# Designing a minibinder against an RrF2 family regulator

A loop tyrosine, the only aromatic residue at the site, sits among threonines, asparagines and acidic side chains on our target, an RrF2 family transcriptional regulator from an unclassified Pontiella.

The target sequence, possibly a single domain, is: MHLKQHTDYSLRILMYVARKREALVSAREISEAYGISYSHTVKVVNKLGKLGYLDLKRGRYGGGIQLAAEPETINLATVVEQFESHLNVVECFDPDTNTCTLAGNCKLHGALQQAMNAFIDSLAQKTLADLVGPQKTTPNPVS

The starting 78-residue minibinder is: DKKRKQYRILRFIAIQFKYRLRRLARNNYDPKERKKMYKKEYKKLRKELKKIFKRQGLPFDEKEFEKMMKEIIKELLQ

The two are predicted to dock like this:
């Protein structure tokens, strides 16, 4: 499966900012931490700000980025769906050209929809808090 | 200010909830059953939000949240 590049970046940026919740972080800092180009980092940070996940604070010396929502309220499936605007839409020319009369195509669509639903349902069981907390053990295990 | 902060929080939560409702109803084709499901889930969310706002010492603008959720549910039923 292939997620858009910015979808992957959005999750990484959210994890980074959530782990440094008490501080303002810069887009440069995030770019360097994950090896993401600065221009892509800025674009994804701006979109996350528009969606309400990040506060983008102006500063006299470059400003900063801080998490704007509680990690336990940030559902991973919702983030993915907001960046992958067509995940729940199977672009299906088959119903128009071949409604349910091609049993093989209807079965294939059903299987693909079930797989996509299972992917989304798995993420829907997780919040950002599940990825970055609890803070009982530091350092975090490497996966 | 506090009122702007509360509005941003409520709108963020409402949008998160919109996606949850989409997922819950994706296999339900009956508009009446969809509406019933959305209203039931809205009541649960409202109750949970009251608890969260009370715990944080924040006022909960129920009228504003209801307005947001009516618009979302109307959109989902189209």
């Amino acid at each position: 499966m292939h997620l858009k590049q910015h979808t992957d970046y959005s999750l990484r940026i959210l994890m980074y900012v959530a782990r440094k919740r008490e501080a303002l972080v810069s887009a440069r800092e995030i770019s360097e931490a994950y090896g993401i180009s600065y221009s892509h980092t800025v674009k994804v940070v701006n979109k996350l700000g528009k969606l309400g996940y990040l506060d983008l604070k102006r500063g006299r010396y470059g400003g900063g980025i801080q998490l704007a929502a509680e990690p336990e309220t940030i559902n991973l499936a919702t983030v993915v769906e907001q960046f992958e605007s067509h995940l729940n839409v199977v672009e299906c020319f088959d119903p128009d050209t071949n409604t349910c009369t091609l049993a093989g195509n209807c079965k294939l669509h059903g299987a693909l929809q079930q797989a996509m639903n299972a992917f989304i349902d798995s993420l829907a069981q997780k919040t950002l808090a599940d990825l970055v907390g609890p803070q009982k053990t530091t350092p975090n295990p490497v996966s | 200010d506090k009122k702007r902060k509360q509005y941003r929080i409520l709108r963020f939560i409402a949008i998160q909830f919109k996606y949850r409702l989409r997922r819950l109803a994706r296999n339900n084709y009956d508009p009446k059953e969809r509406k019933k499901m959305y209203k039931k889930e809205y009541k649960k969310l409202r109750k949970e939000l009251k608890k969260i706002f009370k715990r944080q010492g924040l006022p909960f603008d129920e009228k504003e949240f209801e307005k947001m959720m009516k618009e979302i549910i109307k959109e989902l039923l189209q």

All structures and binding outcomes here are computational estimates, and none has been measured. At the start, the binder's first helix lays F12, Q16, Y19, R23 and R26 against the target. Each trial makes substitutions in the baseline, the best design so far.

## 1. R26S

R26S is predicted to be strongly unfavorable for binding. In the baseline, binder R26 forms a salt bridge with target D121 and both packs against and hydrogen-bonds to target N117. With serine, no reliable binding pose emerges, probably because this short, neutral side chain can neither span the gap nor pair with the acid.

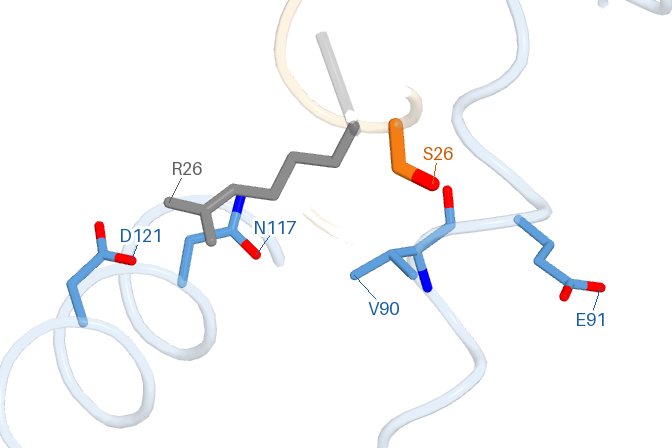
R26S near target N117 and D121, with the old side chain gray, the new one orange and target residues blue, as in all close-ups. Each close-up shows one of several predicted models, with close polar atoms joined by dashes; the text goes by what most predictions agree on, which may be fewer bonds.

## 2. F12L and Y19I

Together, F12L and Y19I push predicted binding sharply downward. Binder F12 rests on target G52, Y53, A69 and I74, while binder Y19 lies against target T78, E81 and Q82. The variant has no dependable pose. Branched aliphatic groups may replace these flat rings poorly, though either substitution could be responsible.

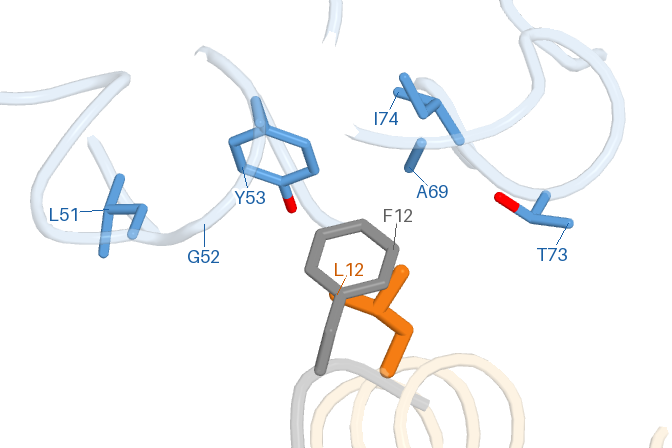
F12L near target G52, Y53, A69 and I74.

## 3. K35E and E48Y

The computed outcome for K35E with E48Y is a gain, and both enter the baseline. These positions lie in the binder's second helix, and neither touches the target consistently before or after. The contacts therefore leave the improvement unexplained.

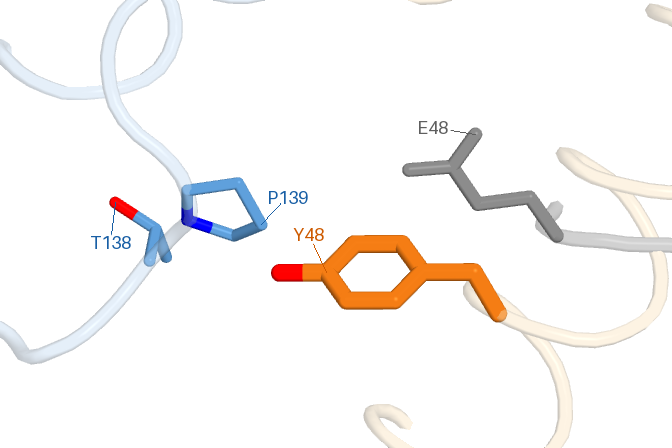
E48Y with target T138 and P139.

## 4. K5R and Q56Y

Engineered into the baseline, K5R and Q56Y greatly loosen modelled binding. Neither binder K5, in the first helix, nor binder Q56, in the second, has a persistent target contact to lose. Yet the variant cannot be placed with confidence, and the contacts do not say why.

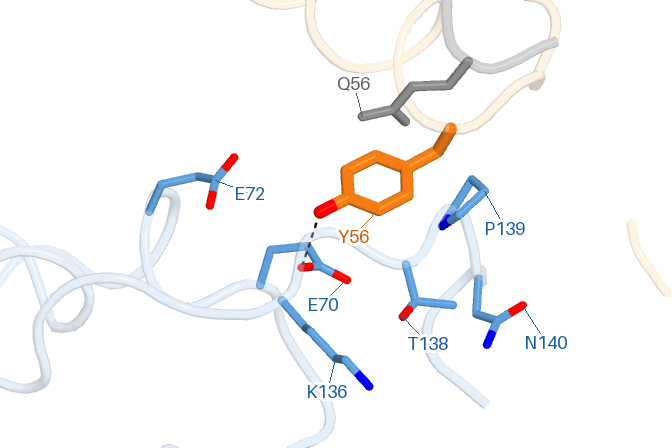
Q56Y near target E70 and E72.

## 5. N27R

With N27R, binding drops steeply, per the model. Binder N27 only grazes target N117, whereas the arginine forms a salt bridge with target D121. The pose also shifts, which may cost more than the charge pair returns. An attractive new contact does not guarantee a better interface.

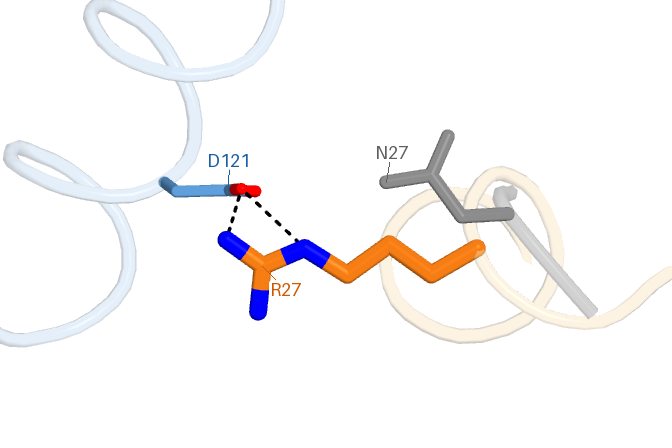
N27R near target D121, with the old binder laid onto the new pose.

## 6. F12H, N27R and Q56Y

With F12H, N27R and Q56Y, the binder is expected to bind more tightly, and all three join the baseline. Binder H12 keeps phenylalanine's packing on target Y53 and A69, gives up G52 and I74, and now hydrogen-bonds to T73, including its backbone. Histidine offers a flat ring with polar nitrogens, a plausible match for this partly polar patch.

Binder Y56, where glutamine had no steady partner, packs against and hydrogen-bonds to target E70. Binder R27 merely brushes target D121. N27R and Q56Y both appeared in losing variants, so context seems to matter, and no single substitution can take the credit.

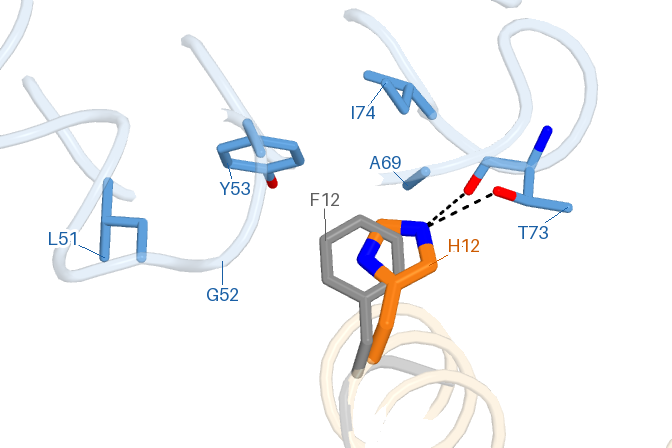
F12H near target Y53, A69 and T73.

## 7. H12Q

H12Q is computed to be highly unfavorable. Binder H12 packs on target Y53 and A69 and hydrogen-bonds to T73, but glutamine yields no trustworthy pose. Since glutamine can also hydrogen-bond, and phenylalanine was tolerated, ring shape probably matters more here than polarity alone.

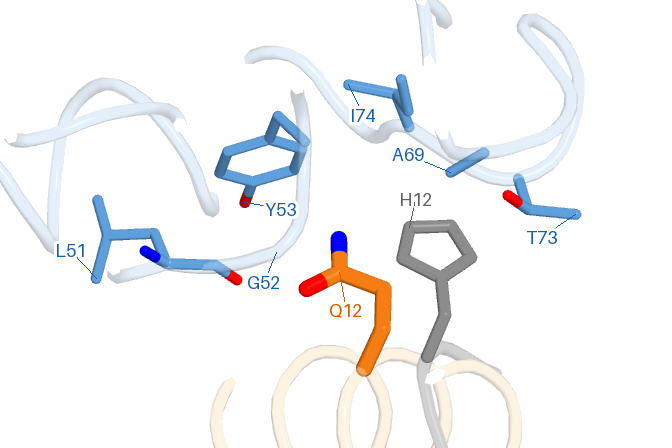
H12Q near target Y53, A69 and T73.

## 8. Q16R and R26F

Basically, Q16R with R26F sends predicted binding far downward. Binder Q16 hydrogen-bonds to target Y53 and the N75 backbone and packs on T78. Binder R26 by now pairs with both target E81 and D121, besides contacting N117. No convincing pose remains. Arginine may crowd position 16, and phenylalanine cannot form salt bridges, but the effects are inseparable here.

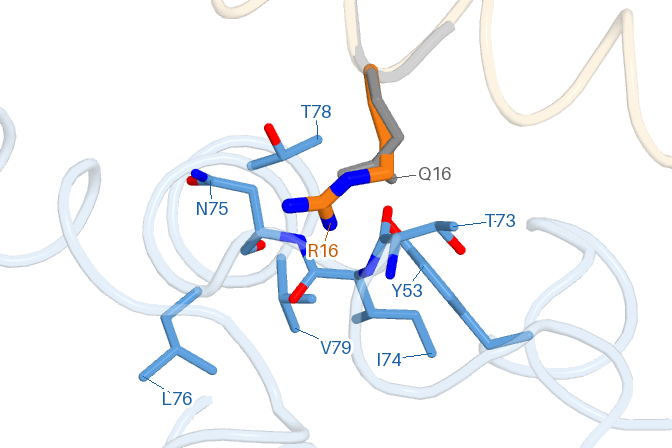
Q16R near target Y53, N75 and T78, with the variant laid onto the earlier design's pose.

## 9. Y19D and Y56R

Against the baseline, the modelled outcome for Y19D with Y56R is a heavy loss. The binder gives up the rings that cover target T78, E81 and Q82 (Y19) and target E70 (Y56), and its placement becomes uncertain. Aspartate near target E81 could be repelled. Arginine might suit target E70 in principle, but this pairing cannot tell us.

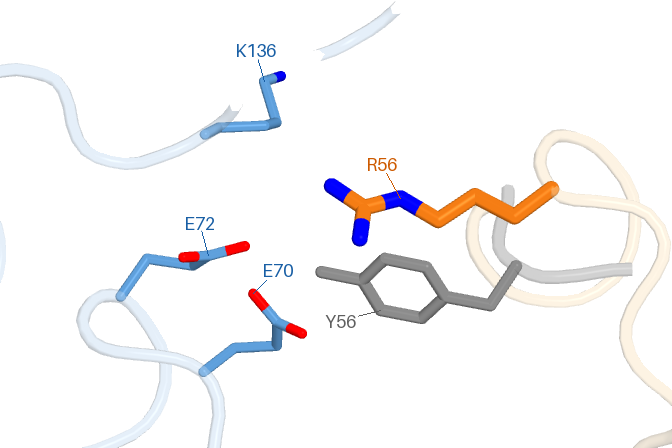
Y56R near target E70 and E72, with the variant laid onto the earlier design's pose.

## 10. Y19M and Y56N

Introducing Y19M and Y56N substantially weakens predicted binding. Binder M19 still packs on target T78 and E81 but loses Q82, and binder N56 scarcely reaches target E70, losing tyrosine's hydrogen bond. Elsewhere, binder Y48 gains packing on target T73, while binder R26 stops packing on target N117. The smaller side chains probably cover too little surface.

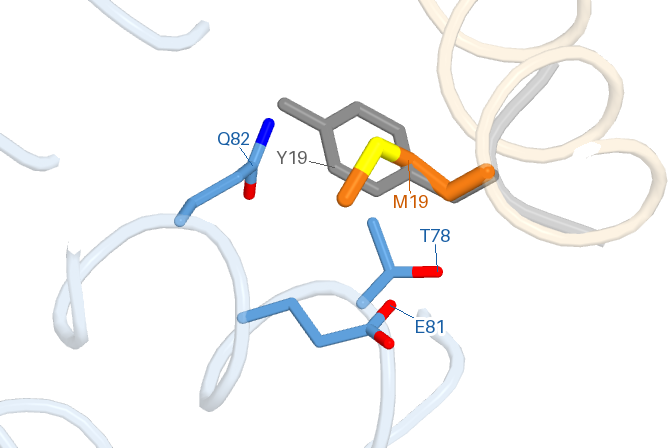
Y19M near target T78, E81 and Q82.

## 11. R8G, Q16E and Y19L

When R8G, Q16E and Y19L are tried, binding falls sharply in the model, leaving no reliable pose. Glycine removes binder R8's salt bridge with target D55 and may destabilize the helix. Glutamate at binder position 16 lacks the amide donor suited to the target's N75 backbone, and leucine replaces the ring lying on target T78, E81 and Q82. Any of these could contribute.

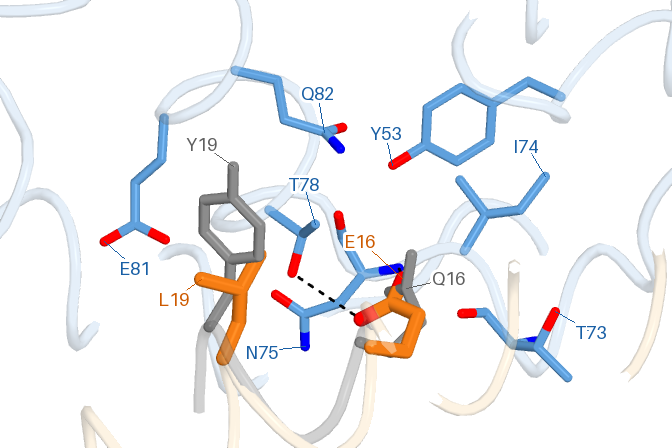
Q16E and Y19L near target Y53, N75, T78, E81 and Q82.

## 12. R23I

With R23I, the binder is expected to bind far less tightly. Binder R23 packs against target A77, E81, I120 and A124, hydrogen-bonds to T78 and forms a salt bridge with E81. Isoleucine gives no credible pose. Despite the hydrophobic neighbors, this position apparently needs arginine's reach, its charged tip, or both.

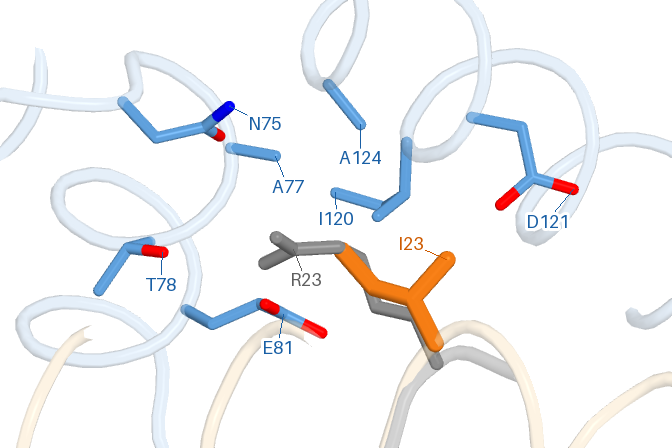
R23I near target A77, T78, E81, I120 and A124, with the variant laid onto the earlier design's pose.

## 13. H12Y, Q16L and R26T

The combination of H12Y, Q16L and R26T is predicted to be very unfavorable, with no well-defined pose. Tyrosine may be too long for binder H12's place beside target Y53 and T73. Leucine cannot reproduce binder Q16's hydrogen bonds to target Y53 and N75, and threonine lacks binder R26's charge for target E81 and D121. The individual costs are unknown.

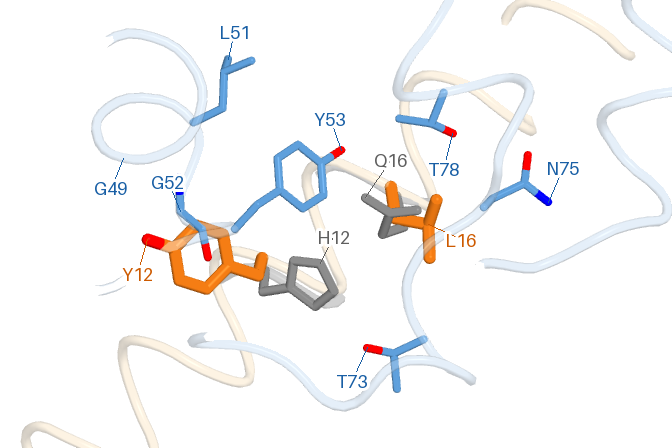
H12Y and Q16L near target Y53, T73, N75 and T78, with the variant laid onto the earlier design's pose.

## 14. H12N and R27M

H12N with R27M drives computed binding steeply downward, and the pose becomes unreliable. Binder R27 makes only marginal contact with target D121, whereas binder H12 engages target Y53, A69 and T73. Losing the ring is thus the likelier cause, echoing H12Q, though R27M may contribute.

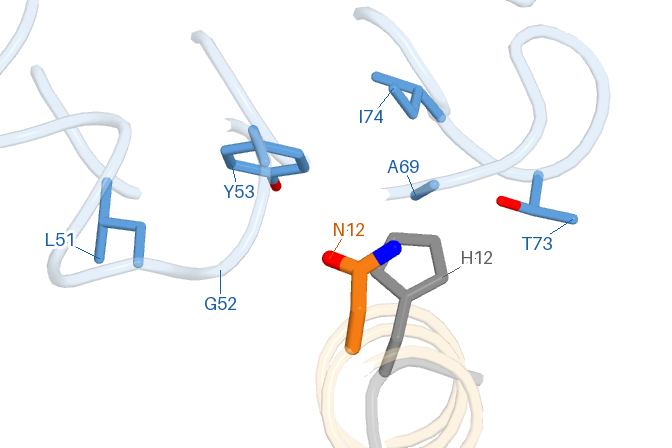
H12N near target Y53, A69 and T73.

## 15. Q16N

The predicted outcome for Q16N is a gain, and it is carried forward. Binder Q16 hydrogen-bonds to target Y53 and the N75 backbone and packs on T78. Asparagine, one methylene shorter, instead hydrogen-bonds to target T78 and the T73 backbone and packs on N75.

The pose shifts too. Binder K5 gains a salt bridge with target E70, and binder R8 packs on target A68 and hydrogen-bonds to its backbone. Binder H12 loses its hydrogen bonds to target T73, and binder R23 leaves target A77. The shorter amide probably lets the whole helix settle more favorably.

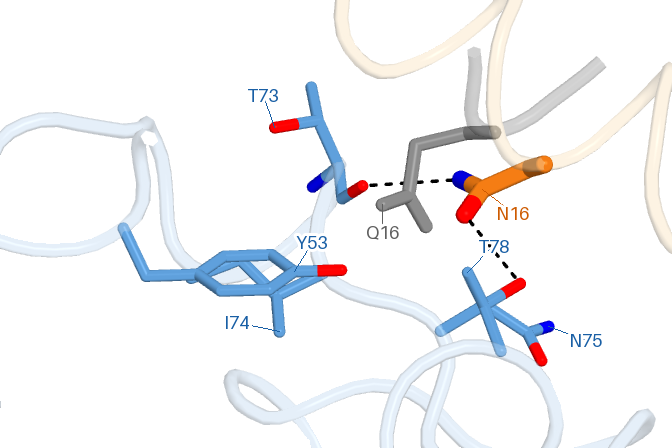
Q16N near target Y53, T73, N75 and T78.

## 16. K51E

Built into the baseline, K51E leaves modelled binding about the same and is not retained. Neither side chain at this position in the binder's second helix makes lasting target contact, which likely explains why reversing the charge matters little.

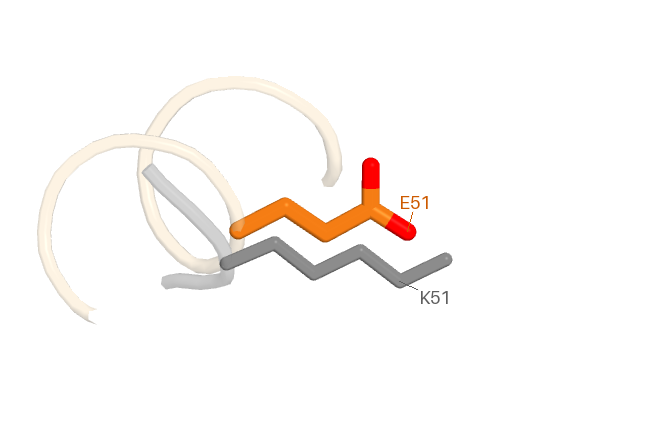
K51E, with no target residue close enough to draw.

## 17. N16T

On trying N16T, binding drops heavily, per the model. Threonine keeps binder N16's packing on target N75 but loses the hydrogen bonds to T78 and the T73 backbone. Its hydroxyl, on a shorter, branched side chain, apparently cannot stand in for an amide.

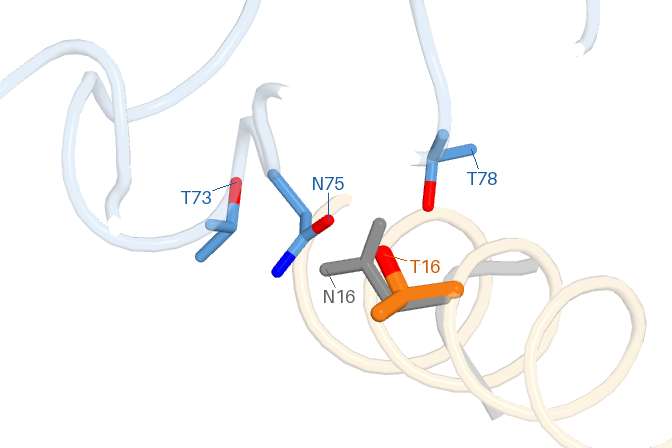
N16T near target T73, N75 and T78.

## The final design

The best design carries F12H, Q16N, N27R, K35E, E48Y and Q56Y. It has a confidently modelled interface and is predicted to bind far better than the start.

Its sequence is: DKKRKQYRILRHIAINFKYRLRRLARRNYDPKEREKMYKKEYKKLRKYLKKIFKRYGLPFDEKEFEKMMKEIIKELLQ

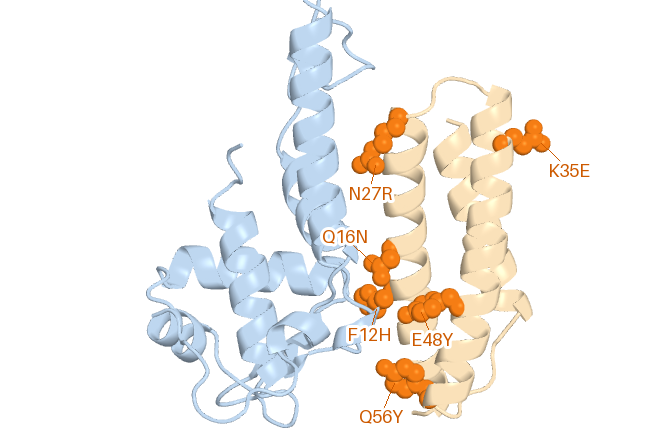
The final complex, with the target pale blue, the binder pale orange and side chains that differ from the start shown as orange spheres.

## What the target wants

The predictions favor a binder whose first helix carries the interface. Position 12 suits a compact aromatic ring, histidine in the best design, against target G52, Y53 and A69. Position 16 suits a neutral amide, preferably asparagine, bonding to target T73 and T78. Tyrosine is favored at position 19, over target T78, E81 and Q82, although it was only replaced alongside other substitutions.

Positive side chains meet the surrounding acids. In the final model, binder R23 and R26 pair with target E81, binder R27 with target D121, binder K5 with target E70 and binder R8 with target D55. From the second helix, binder R55 pairs with target E72, and binder Y56 packs on target E70 and E72.

The predictions disfavor short, neutral replacements for binder R23 or R26, loss of the rings at positions 12 and 19, and threonine at position 16. They also caution against adding charge pairs without checking the whole pose, since N27R is predicted to weaken binding alone yet belongs to the best design.